# Interface mutations in an antibody Fv designed against a polyketide cyclase

The starting design is an antibody Fv that sits against a helix of its target, a polyketide cyclase, and reaches over the neighbouring loops and strands. Every structure and binding effect described here is a computational prediction, not a measurement.

Target: MSQFSVFESTVLIHLPVHRVWELLTDWAAAPLWIHGIGSMHSDDPQLKVGTNLVYRVAGHERVYRVHELIENRLLILHTSENPDGLSYRYDLKDDAGYTEVVLQVAIINPDLSVEQCEELAANIRESEGDKLDQLRLYAEQAP

Starting design: VH: QVQLVQSGAEVKKPGASVKVSCKAFGYIFRFYDIHWVRQAPGQGLEWVGWIDPYNGDTNYAQKFQGRVTMTRDTSISTAYMELSRLRSDDTAVYYCARDFHFPTALLIWGQGTMVTVSS VL: DIQMTQSPSSVSASVGDRVTIACRASESVSNSLNWYQQRPGKAPQLLIYAAKLLHSGVPSRFSGSGSGTDFTLTINSLQPEDFATYYCQQDYDYPLTFGGGTKLEIK

The predicted pose of the binder on its target:
Amino acid sequence: MSQFSVFESTVLIHLPVHRVWELLTDWAAAPLWIHGIGSMHSDDPQLKVGTNLVYRVAGHERVYRVHELIENRLLILHTSENPDGLSYRYDLKDDAGYTEVVLQVAIINPDLSVEQCEELAANIRESEGDKLDQLRLYAEQAP
Amino acid sequence: QVQLVQSGAEVKKPGASVKVSCKAFGYIFRFYDIHWVRQAPGQGLEWVGWIDPYNGDTNYAQKFQGRVTMTRDTSISTAYMELSRLRSDDTAVYYCARDFHFPTALLIWGQGTMVTVSS
Amino acid sequence: DIQMTQSPSSVSASVGDRVTIACRASESVSNSLNWYQQRPGKAPQLLIYAAKLLHSGVPSRFSGSGSGTDFTLTINSLQPEDFATYYCQQDYDYPLTFGGGTKLEIK
């Protein structure tokens, strides 16, 4: 399936990989580093492919669905239950005892033209382009 | 370009209803909520409510509950706000505005529709 | 409902001045605070979202600060086009609510 790349970002987080994974997947704490959400929780106590992550934006509920998961290495979230059809891919890699995180965001909705994708992508870059840096800041100040 | 174009000014008598339209151009209508905000002459901004064009869900400020109905027609990328049982203090410019996707800040505003309620 | 209180209600200033506008929420809204500019006869325009983030194309002389309940909009080196009314607005919870506005007038 064709994807439209929205943005890619990379950070080095001065924590070991398992610690960064714990912070990334601590859904209840997501509002501390994700702009504009009020809450986030999993619909399944066991995190696995197909798990829904329900989050609130000004009282409105939206959903990420876990598309792919490899503990301490890979998390892919899709918004396929939302009309935008976004994919959020987090890759974690050990880098000399610290963690390199790469975030790739793409539009995966096949019904959109390139022009329609560009308009949506510009808004997402503005509002979410610093998302990974916000994770880094949160992670490096956490005890 | 991306814009919201609203229907023209309305003059109504107390007790009547008004329906304001908001047509979207240049973006994917179903991806963004449409909010309605009003401003009485010389006054500040007041949120009326929103509609999700994808599924038609709405949320209204309690003050307007029971008097406002927000709808949309996705085939023509148009949102509507209908306010019933009009009173003189409903006299205002009514704006539609599109949010930002995330966060919900109101980014794109229509030009406004003046609704005048007078006996 | 979360009440938003702006101060001052009006301010008179000259081109080149620094102006500060305050906004207080009746309860914490975290960083869910937006600032709008409205010129006479025009629709509002977004300046700042998430308390501190400058919307694309907004001049860098505008800045936002604060979190929780107390927020500030600052305009450094006021320009002629900045004479307008400014509104804060929370988007933490429904209903969305605006401050009463601060009218910035030329001295």
């Amino acid at each position: 399936m064709s994807q439209f790349s929205v943005f890619e970002s990379t950070v080095l987080i001065h924590l070991p990989v398992h610690r960064v994974w714990e912070l990334l997947t601590d859904w209840a704490a997501a509002p501390l580093w994700i702009h504009g959400i009020g809450s986030m929780h999993s619909d399944d106590p066991q995190l696995k492919v197909g798990t829904n992550l329900v989050y609130r934006v000004a009282g409105h509920e939206r959903v990420y669905r876990v598309h792919e998961l490899i503990e301490n290495r890979l998390l892919i979230l899709h918004t396929s239950e939302n009309p935008d059809g976004l994919s959020y891919r987090y890759d974690l890699k050990d880098d000399a005892g610290y963690t390199e995180v790469v975030l790739q965001v793409a539009i995966i909705n096949p019904d959109l033209s390139v022009e329609q994708c560009e308009e949506l992508a510009a808004n997402i870059r503005e509002s979410e382009g610093d998302k990974l840096d916000q994770l880094r800041l949160y992670a490096e100040q956490a005890p | 370009q991306v814009q919201l174009v609203q229907s023209g000014a309305e003059v109504k008598k107390p007790g009547a209803s008004v329906k304001v339209s908001c047509k979207a151009f240049g973006y994917i209508f179903r991806f963004y909520d449409i909010h309605w905000v009003r401003q009485a002459p010389g006054q500040g901004l007041e949120w009326v409510g929103w509609i999700d064009p994808y599924n038609g869900d709405t949320n209204y400020a309690q003050k307007f509950q029971g008097r406002v109905t927000m709808t949309r027609d996705t085939s023509i990328s148009t949102a509507y706000m209908e306010l019933s049982r009009l009173r003189s203090d409903d006299t205002a410019v009514y704006y539609c505005a599109r949010d930002f996707h995330f966060p919900t800040a109101l980014l794109i505003w229509g030009q406004g529709t003046m609704v005048t309620v007078s006996s | 409902d979360i009440q938003m209180t702006q101060s001052p209600s009006s301010v008179s200033a000259s081109v080149g001045d620094r102006v500060t506008i305050a906004c207080r929420a009746s309860e914490s809204v975290s960083n869910s605070l937006n600032w709008y500019q409205q010129r006479p006869g025009k629709a509002p325009q977004l300046l700042i979202y998430a308390a501190k983030l400058l919307h694309s194309g907004v001049p860098s002389r505008f800045s936002g600060s604060g979190s929780g309940t107390d927020f500030t909009l600052t305009i450094n080196s006021l320009q002629p086009e900045d004479f307008a009314t400014y509104y804060c607005q929370q988007d933490y919870d429904y209903p969305l609510t605006f401050g009463g506005g601060t009218k910035l007038e030329i001295k």

Numbering is sequential along each chain. Binder residues are marked VH or VL, and unmarked residues belong to the target.

Along the helix, VH R98 forms a salt bridge with E119, VH Y32 hydrogen-bonds to E119 and N123, and VL Y49, VL H55 and VL S56 hydrogen-bond to E126. VH F31 rests on P83, D84, L112 and L120, while VH F102, in CDR-H3, lies against Y55 and V57.

## VH I28A

VH I28, in CDR-H1, contacts L112 and Q116. Following its truncation to alanine, the complex is predicted to be more stable, and this candidate becomes the running best. Alanine keeps only the Q116 contact. A branched side chain may be awkward to accommodate here, although the contacts alone do not explain the gain.

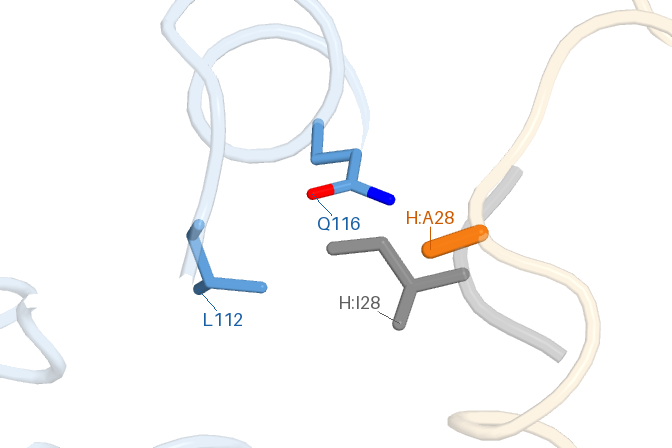
VH I28A, with the old side chain in gray, the new one in orange, and target L112 and Q116 in blue. Here and below, any dashes link polar atoms that lie close in one sampled model; some don't hold up in repeat predictions, and the text doesn't count them.

## VH Y54R

VH Y54, in CDR-H2, rests on P83. All told, the arginine variant is expected to bind about as well as the running best, and it is not kept. Arginine also meets P83, so its aliphatic stem can probably stand in for the ring.

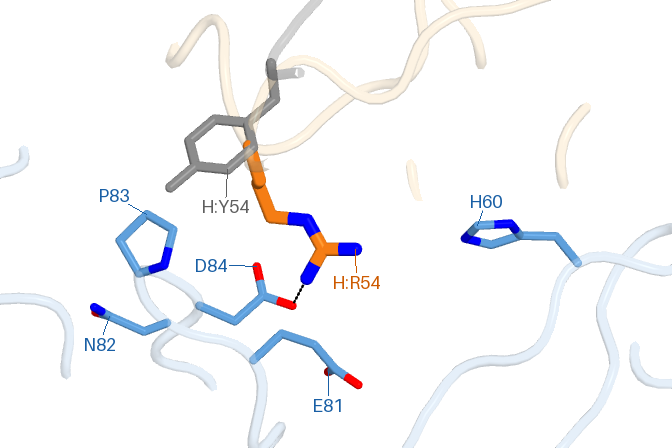
VH Y54R with target H60, E81, N82, P83 and D84.

## VH F102L and VH P103T

In CDR-H3 of the running best, VH F102 contacts I37, Y55, V57 and E128, and its backbone hydrogen-bonds to S127. VH P103 only grazes G36 and S127. The predicted outcome for leucine and threonine at these positions is a gain of affinity, and both are carried forward.

Leucine contacts Y55 and E128, while threonine brushes V57. Neighbouring VH H101 trades its D84 hydrogen bond and L120 contact for a backbone hydrogen bond to S127 and contact with N123, and VH F31 picks up L120. The loop appears to settle differently, but neither mutation can be credited alone.

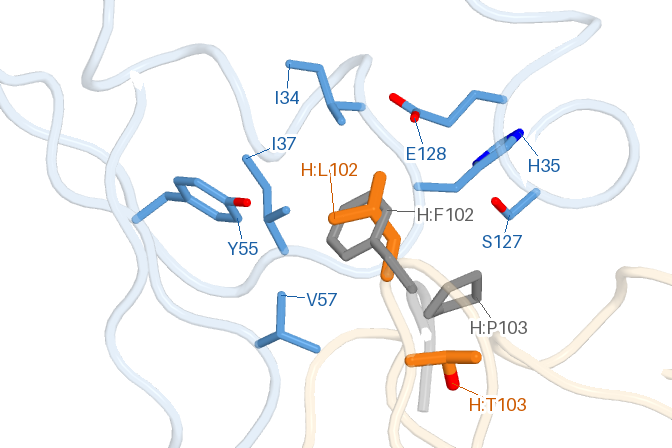
VH F102L and VH P103T with target I37, Y55, V57, S127 and E128.

## VL D91L

VL D91, in CDR-L3, makes marginal contact with A58. Following its mutation to leucine, the modelled complex is far less stable, and the running best stands. Leucine settles against A58 and VL Y94 gains a hydrogen bond to the G59 backbone. However, VH H101 loses N123 and its bond to S127, and VH L102 loses Y55. The local packing may come at the expense of CDR-H3's fit.

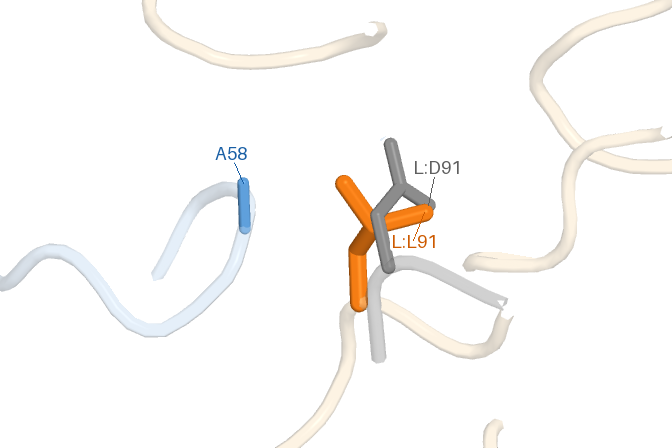
VL D91L beside target A58.

## VH F31I and VL D91Y

This candidate puts isoleucine in place of VH F31, which covers P83, D84, L112 and L120 from CDR-H1, and tyrosine in place of VL D91, which grazes A58. All told, the variant is predicted to bind far more strongly, and it becomes the running best.

Isoleucine keeps the same partners, and tyrosine makes no persistent target contact in this model. VH D33 gains contact with H60, and VH L102 shifts from Y55 to V57. A compact side chain may suit the largely nonpolar patch, and tyrosine may support the loops differently from leucine, but the two contributions are not separated.

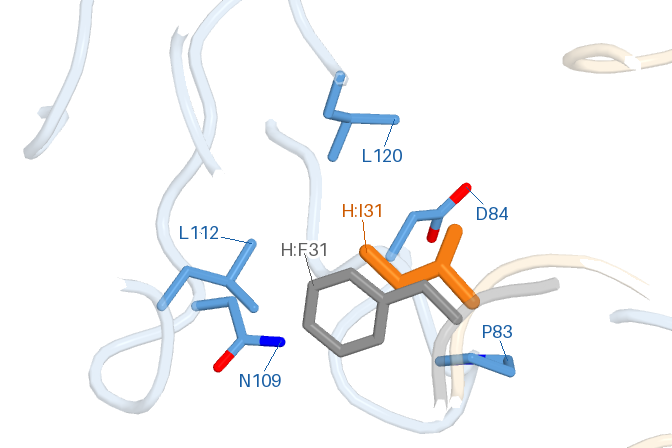
VH F31I with target P83, D84, N109, L112 and L120.

## VH L102V and VL S56N

VH L102 contacts V57 and E128, while VL S56, in CDR-L2, hydrogen-bonds to E126 through its backbone. The predicted outcome for the valine and asparagine pair is essentially no change in affinity, and neither is kept. Asparagine adds packing and a side-chain hydrogen bond to E126, but valine no longer reaches V57, and VH D33 and VH D52 lose their packing against H60. Gains and losses may cancel.

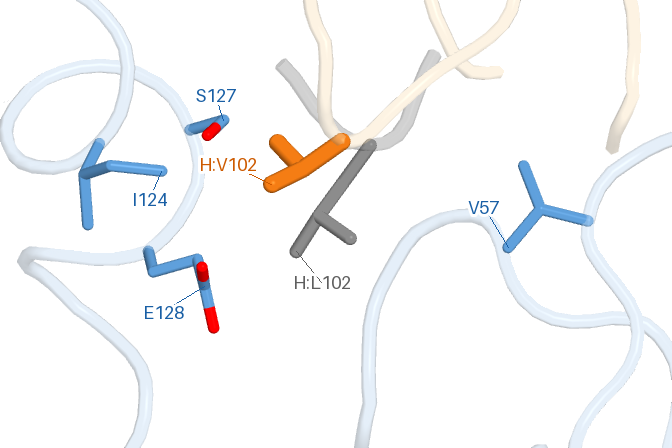
VH L102V with target V57, I124, S127 and E128.

## VH A28I and VH I31F

Two CDR-H1 positions return to their starting residues: VH A28, which touches Q116, and VH I31, which covers P83, D84, L112 and L120. Following these mutations, the computed complex is far less stable, so both are discarded.

Isoleucine regains L112 and phenylalanine covers the same patch, but VH Y32 loses its packing against E119 and VH L102 loses V57. Extra bulk may shift how the Fv sits. Because VL Y91 is still present, the smaller CDR-H1 pair appears to matter in its own right.

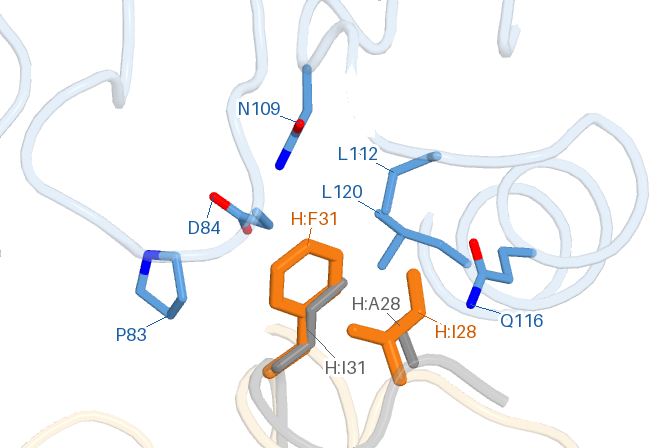
VH A28I and VH I31F with target P83, D84, L112, Q116 and L120.

## VH Y32F and VH F100S

VH Y32, in CDR-H1, hydrogen-bonds to E119 and N123, and VH F100, in CDR-H3, lies across N123, E126 and S127. All told, the variant with phenylalanine and serine is expected to bind more weakly, and it is set aside. VH F32 contacts L120 and N123 but lacks the hydroxyl for those hydrogen bonds, while serine scarcely reaches N123. Either loss could be responsible.

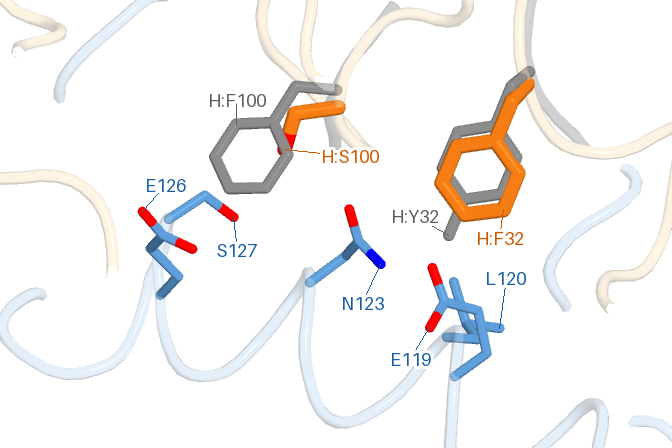
VH Y32F and VH F100S with target E119, L120, N123, E126 and S127.

## VH H101G and VL S32N

VH H101 contacts N123, I124 and E128 and hydrogen-bonds to the last, whereas VL S32, in CDR-L1, has no lasting target contact. The predicted outcome for glycine and asparagine here is a loss of affinity, leaving the running best unchanged. Neither new residue steadily engages the target. Losing the histidine side chain is the likelier cause, although that mutation is not tested alone.

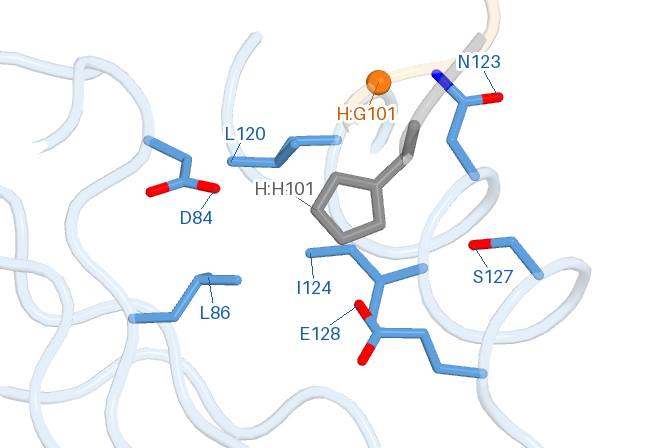
VH H101G with target D84, L120, N123, I124 and E128.

## VH G26N

VH G26, at the start of CDR-H1, only brushes E119. Following its mutation to asparagine, the modelled complex is about equally stable, and glycine stays. Asparagine remains just as peripheral. A salt bridge appears between VH R30 and D111, apparently with little net benefit.

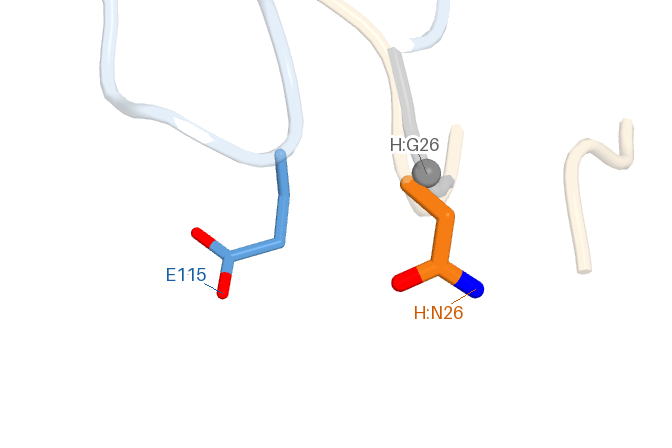
VH G26N near target E115.

## VH F100N

Asparagine replaces the VH F100 ring that spans N123, E126 and S127. All told, this variant is predicted to bind more weakly and is dropped. Asparagine hardly touches N123. VH H101 gains D84 but loses N123 and I124, and VH L102 loses V57. Although this face of the helix is polar, it seems to favor nonpolar cover, which may also position the rest of CDR-H3.

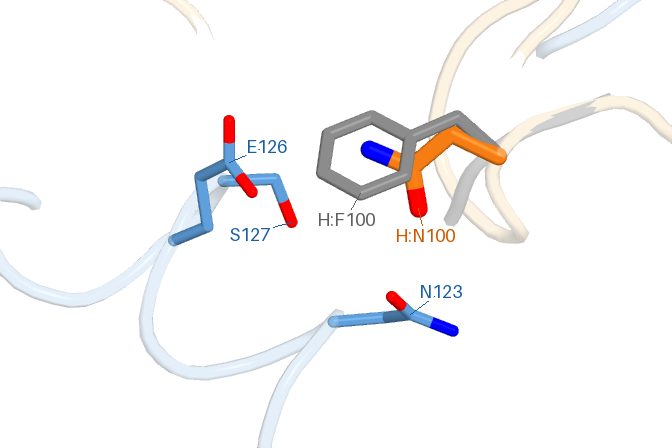
VH F100N with target N123, E126 and S127.

## VH Y54F and VH R98P

VH Y54 rests on P83, and VH R98, at the base of CDR-H3, pairs with E119. The predicted outcome for phenylalanine and proline at these sites is a large loss of affinity, and neither is adopted. No reliable bound structure emerges, so new contacts cannot be assigned. Proline is the main suspect, since it removes the positive charge and constrains the backbone, but its effect is not isolated.

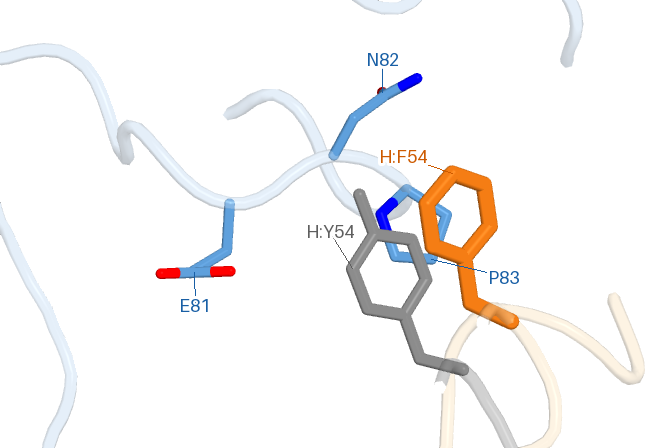
VH Y54F with target E81, N82 and P83.

## VH F100L

Leucine now replaces VH F100 against N123, E126 and S127. Following this mutation, the complex is predicted to be more stable, and the candidate becomes the running best. Leucine keeps N123 and E126 and adds a backbone hydrogen bond to N123. VH W50 gains G59, while VH H101 loses N123 and VH L102 loses E128. Leucine plausibly supplies the packing that serine and asparagine lack while letting the backbone approach more closely than phenylalanine does.

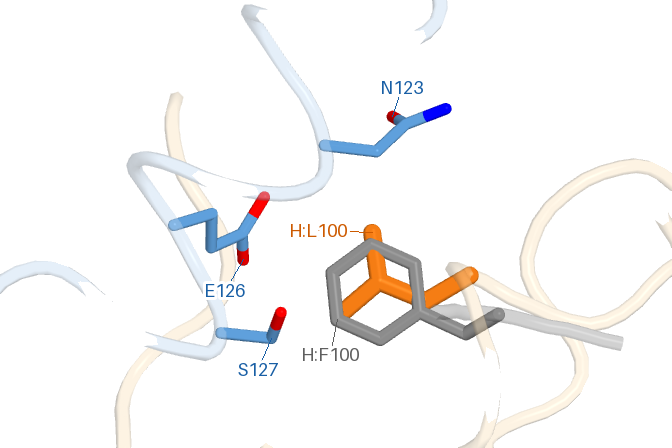
VH F100L with target N123, E126 and S127.

## VH R98S

Serine replaces VH R98, the salt-bridge partner of E119. All told, the variant is expected to bind more weakly, so arginine stays. Serine has no sustained target contact. Despite some new contacts with N123, VH Y32 loses its hydrogen bond to that residue, and VH D52 loses a salt bridge with R62. The result suggests that a long, positively charged side chain helps anchor the Fv at E119.

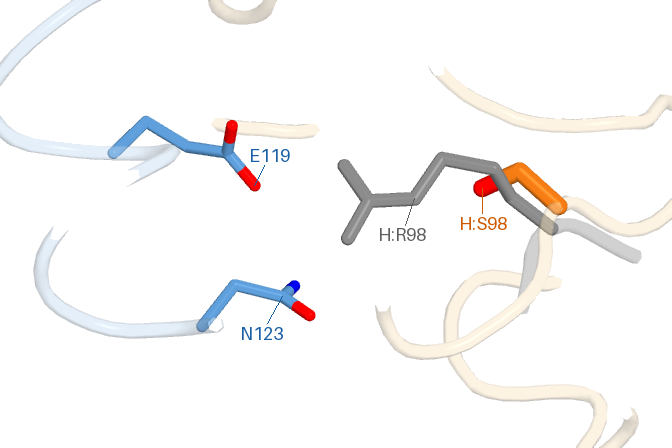
VH R98S with target E119 and N123.

## VH R30Y

VH R30, in CDR-H1, only skims P83. The predicted outcome for tyrosine here is essentially unchanged affinity, and the mutation is not kept. Tyrosine lies against P83 and L112 and hydrogen-bonds to N109. The contacts do not explain why these additions bring no benefit.

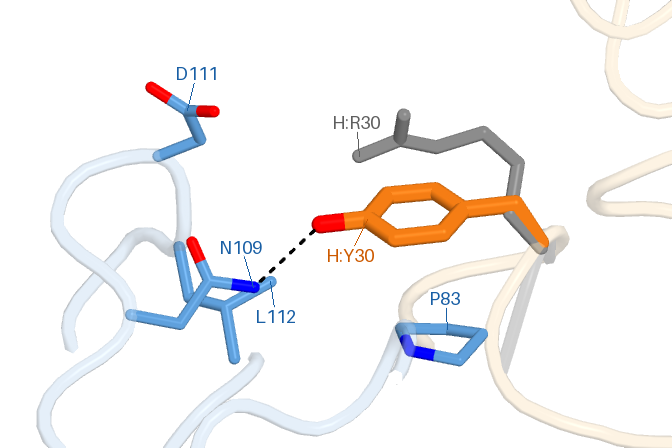
VH R30Y with target P83, N109, D111 and L112.

## The final design and what the predictions favor

The overall best design carries VH I28A, VH F31I, VH F100L, VH F102L, VH P103T and VL D91Y. It is predicted to bind far more strongly than the start, and its interface is modelled with confidence.

Final design: VH: QVQLVQSGAEVKKPGASVKVSCKAFGYAFRIYDIHWVRQAPGQGLEWVGWIDPYNGDTNYAQKFQGRVTMTRDTSISTAYMELSRLRSDDTAVYYCARDLHLTTALLIWGQGTMVTVSS VL: DIQMTQSPSSVSASVGDRVTIACRASESVSNSLNWYQQRPGKAPQLLIYAAKLLHSGVPSRFSGSGSGTDFTLTINSLQPEDFATYYCQQYYDYPLTFGGGTKLEIK

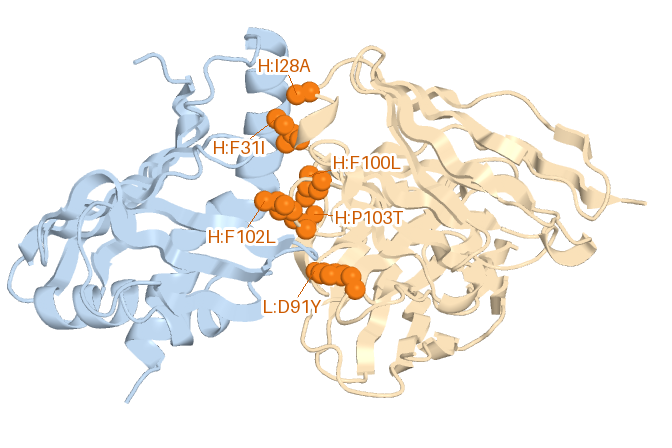
The final complex, with the target in pale blue, the binder in pale orange, and side chains that differ from the start as orange spheres.

The predictions favor polar anchors along the target helix: a positive charge at VH 98 for E119, tyrosine at VH 32 for E119 and N123, and hydrogen bonds to E126 from VL Y49, VL H55 and VL S56. Histidine appears to suit VH 101, where it bonds to D84 and contacts L120 and I124. Away from the helix, the final model pairs VH D33 with H60, VH D52 with R62, and VL Y91 with H35.

Around these anchors, the predictions favor compact aliphatic side chains: alanine at VH 28, leucine at VH 100 and, on the evidence of paired mutations, isoleucine at VH 31 and leucine at VH 102. The mutations tried singly at VH 26, VH 30 and VH 54 make little difference, even when they add contacts. The predictions disfavor restoring bulk at VH 28 and VH 31 together, small polar residues at VH 100, leucine at VL 91, and variants that give up VH R98 or VH H101.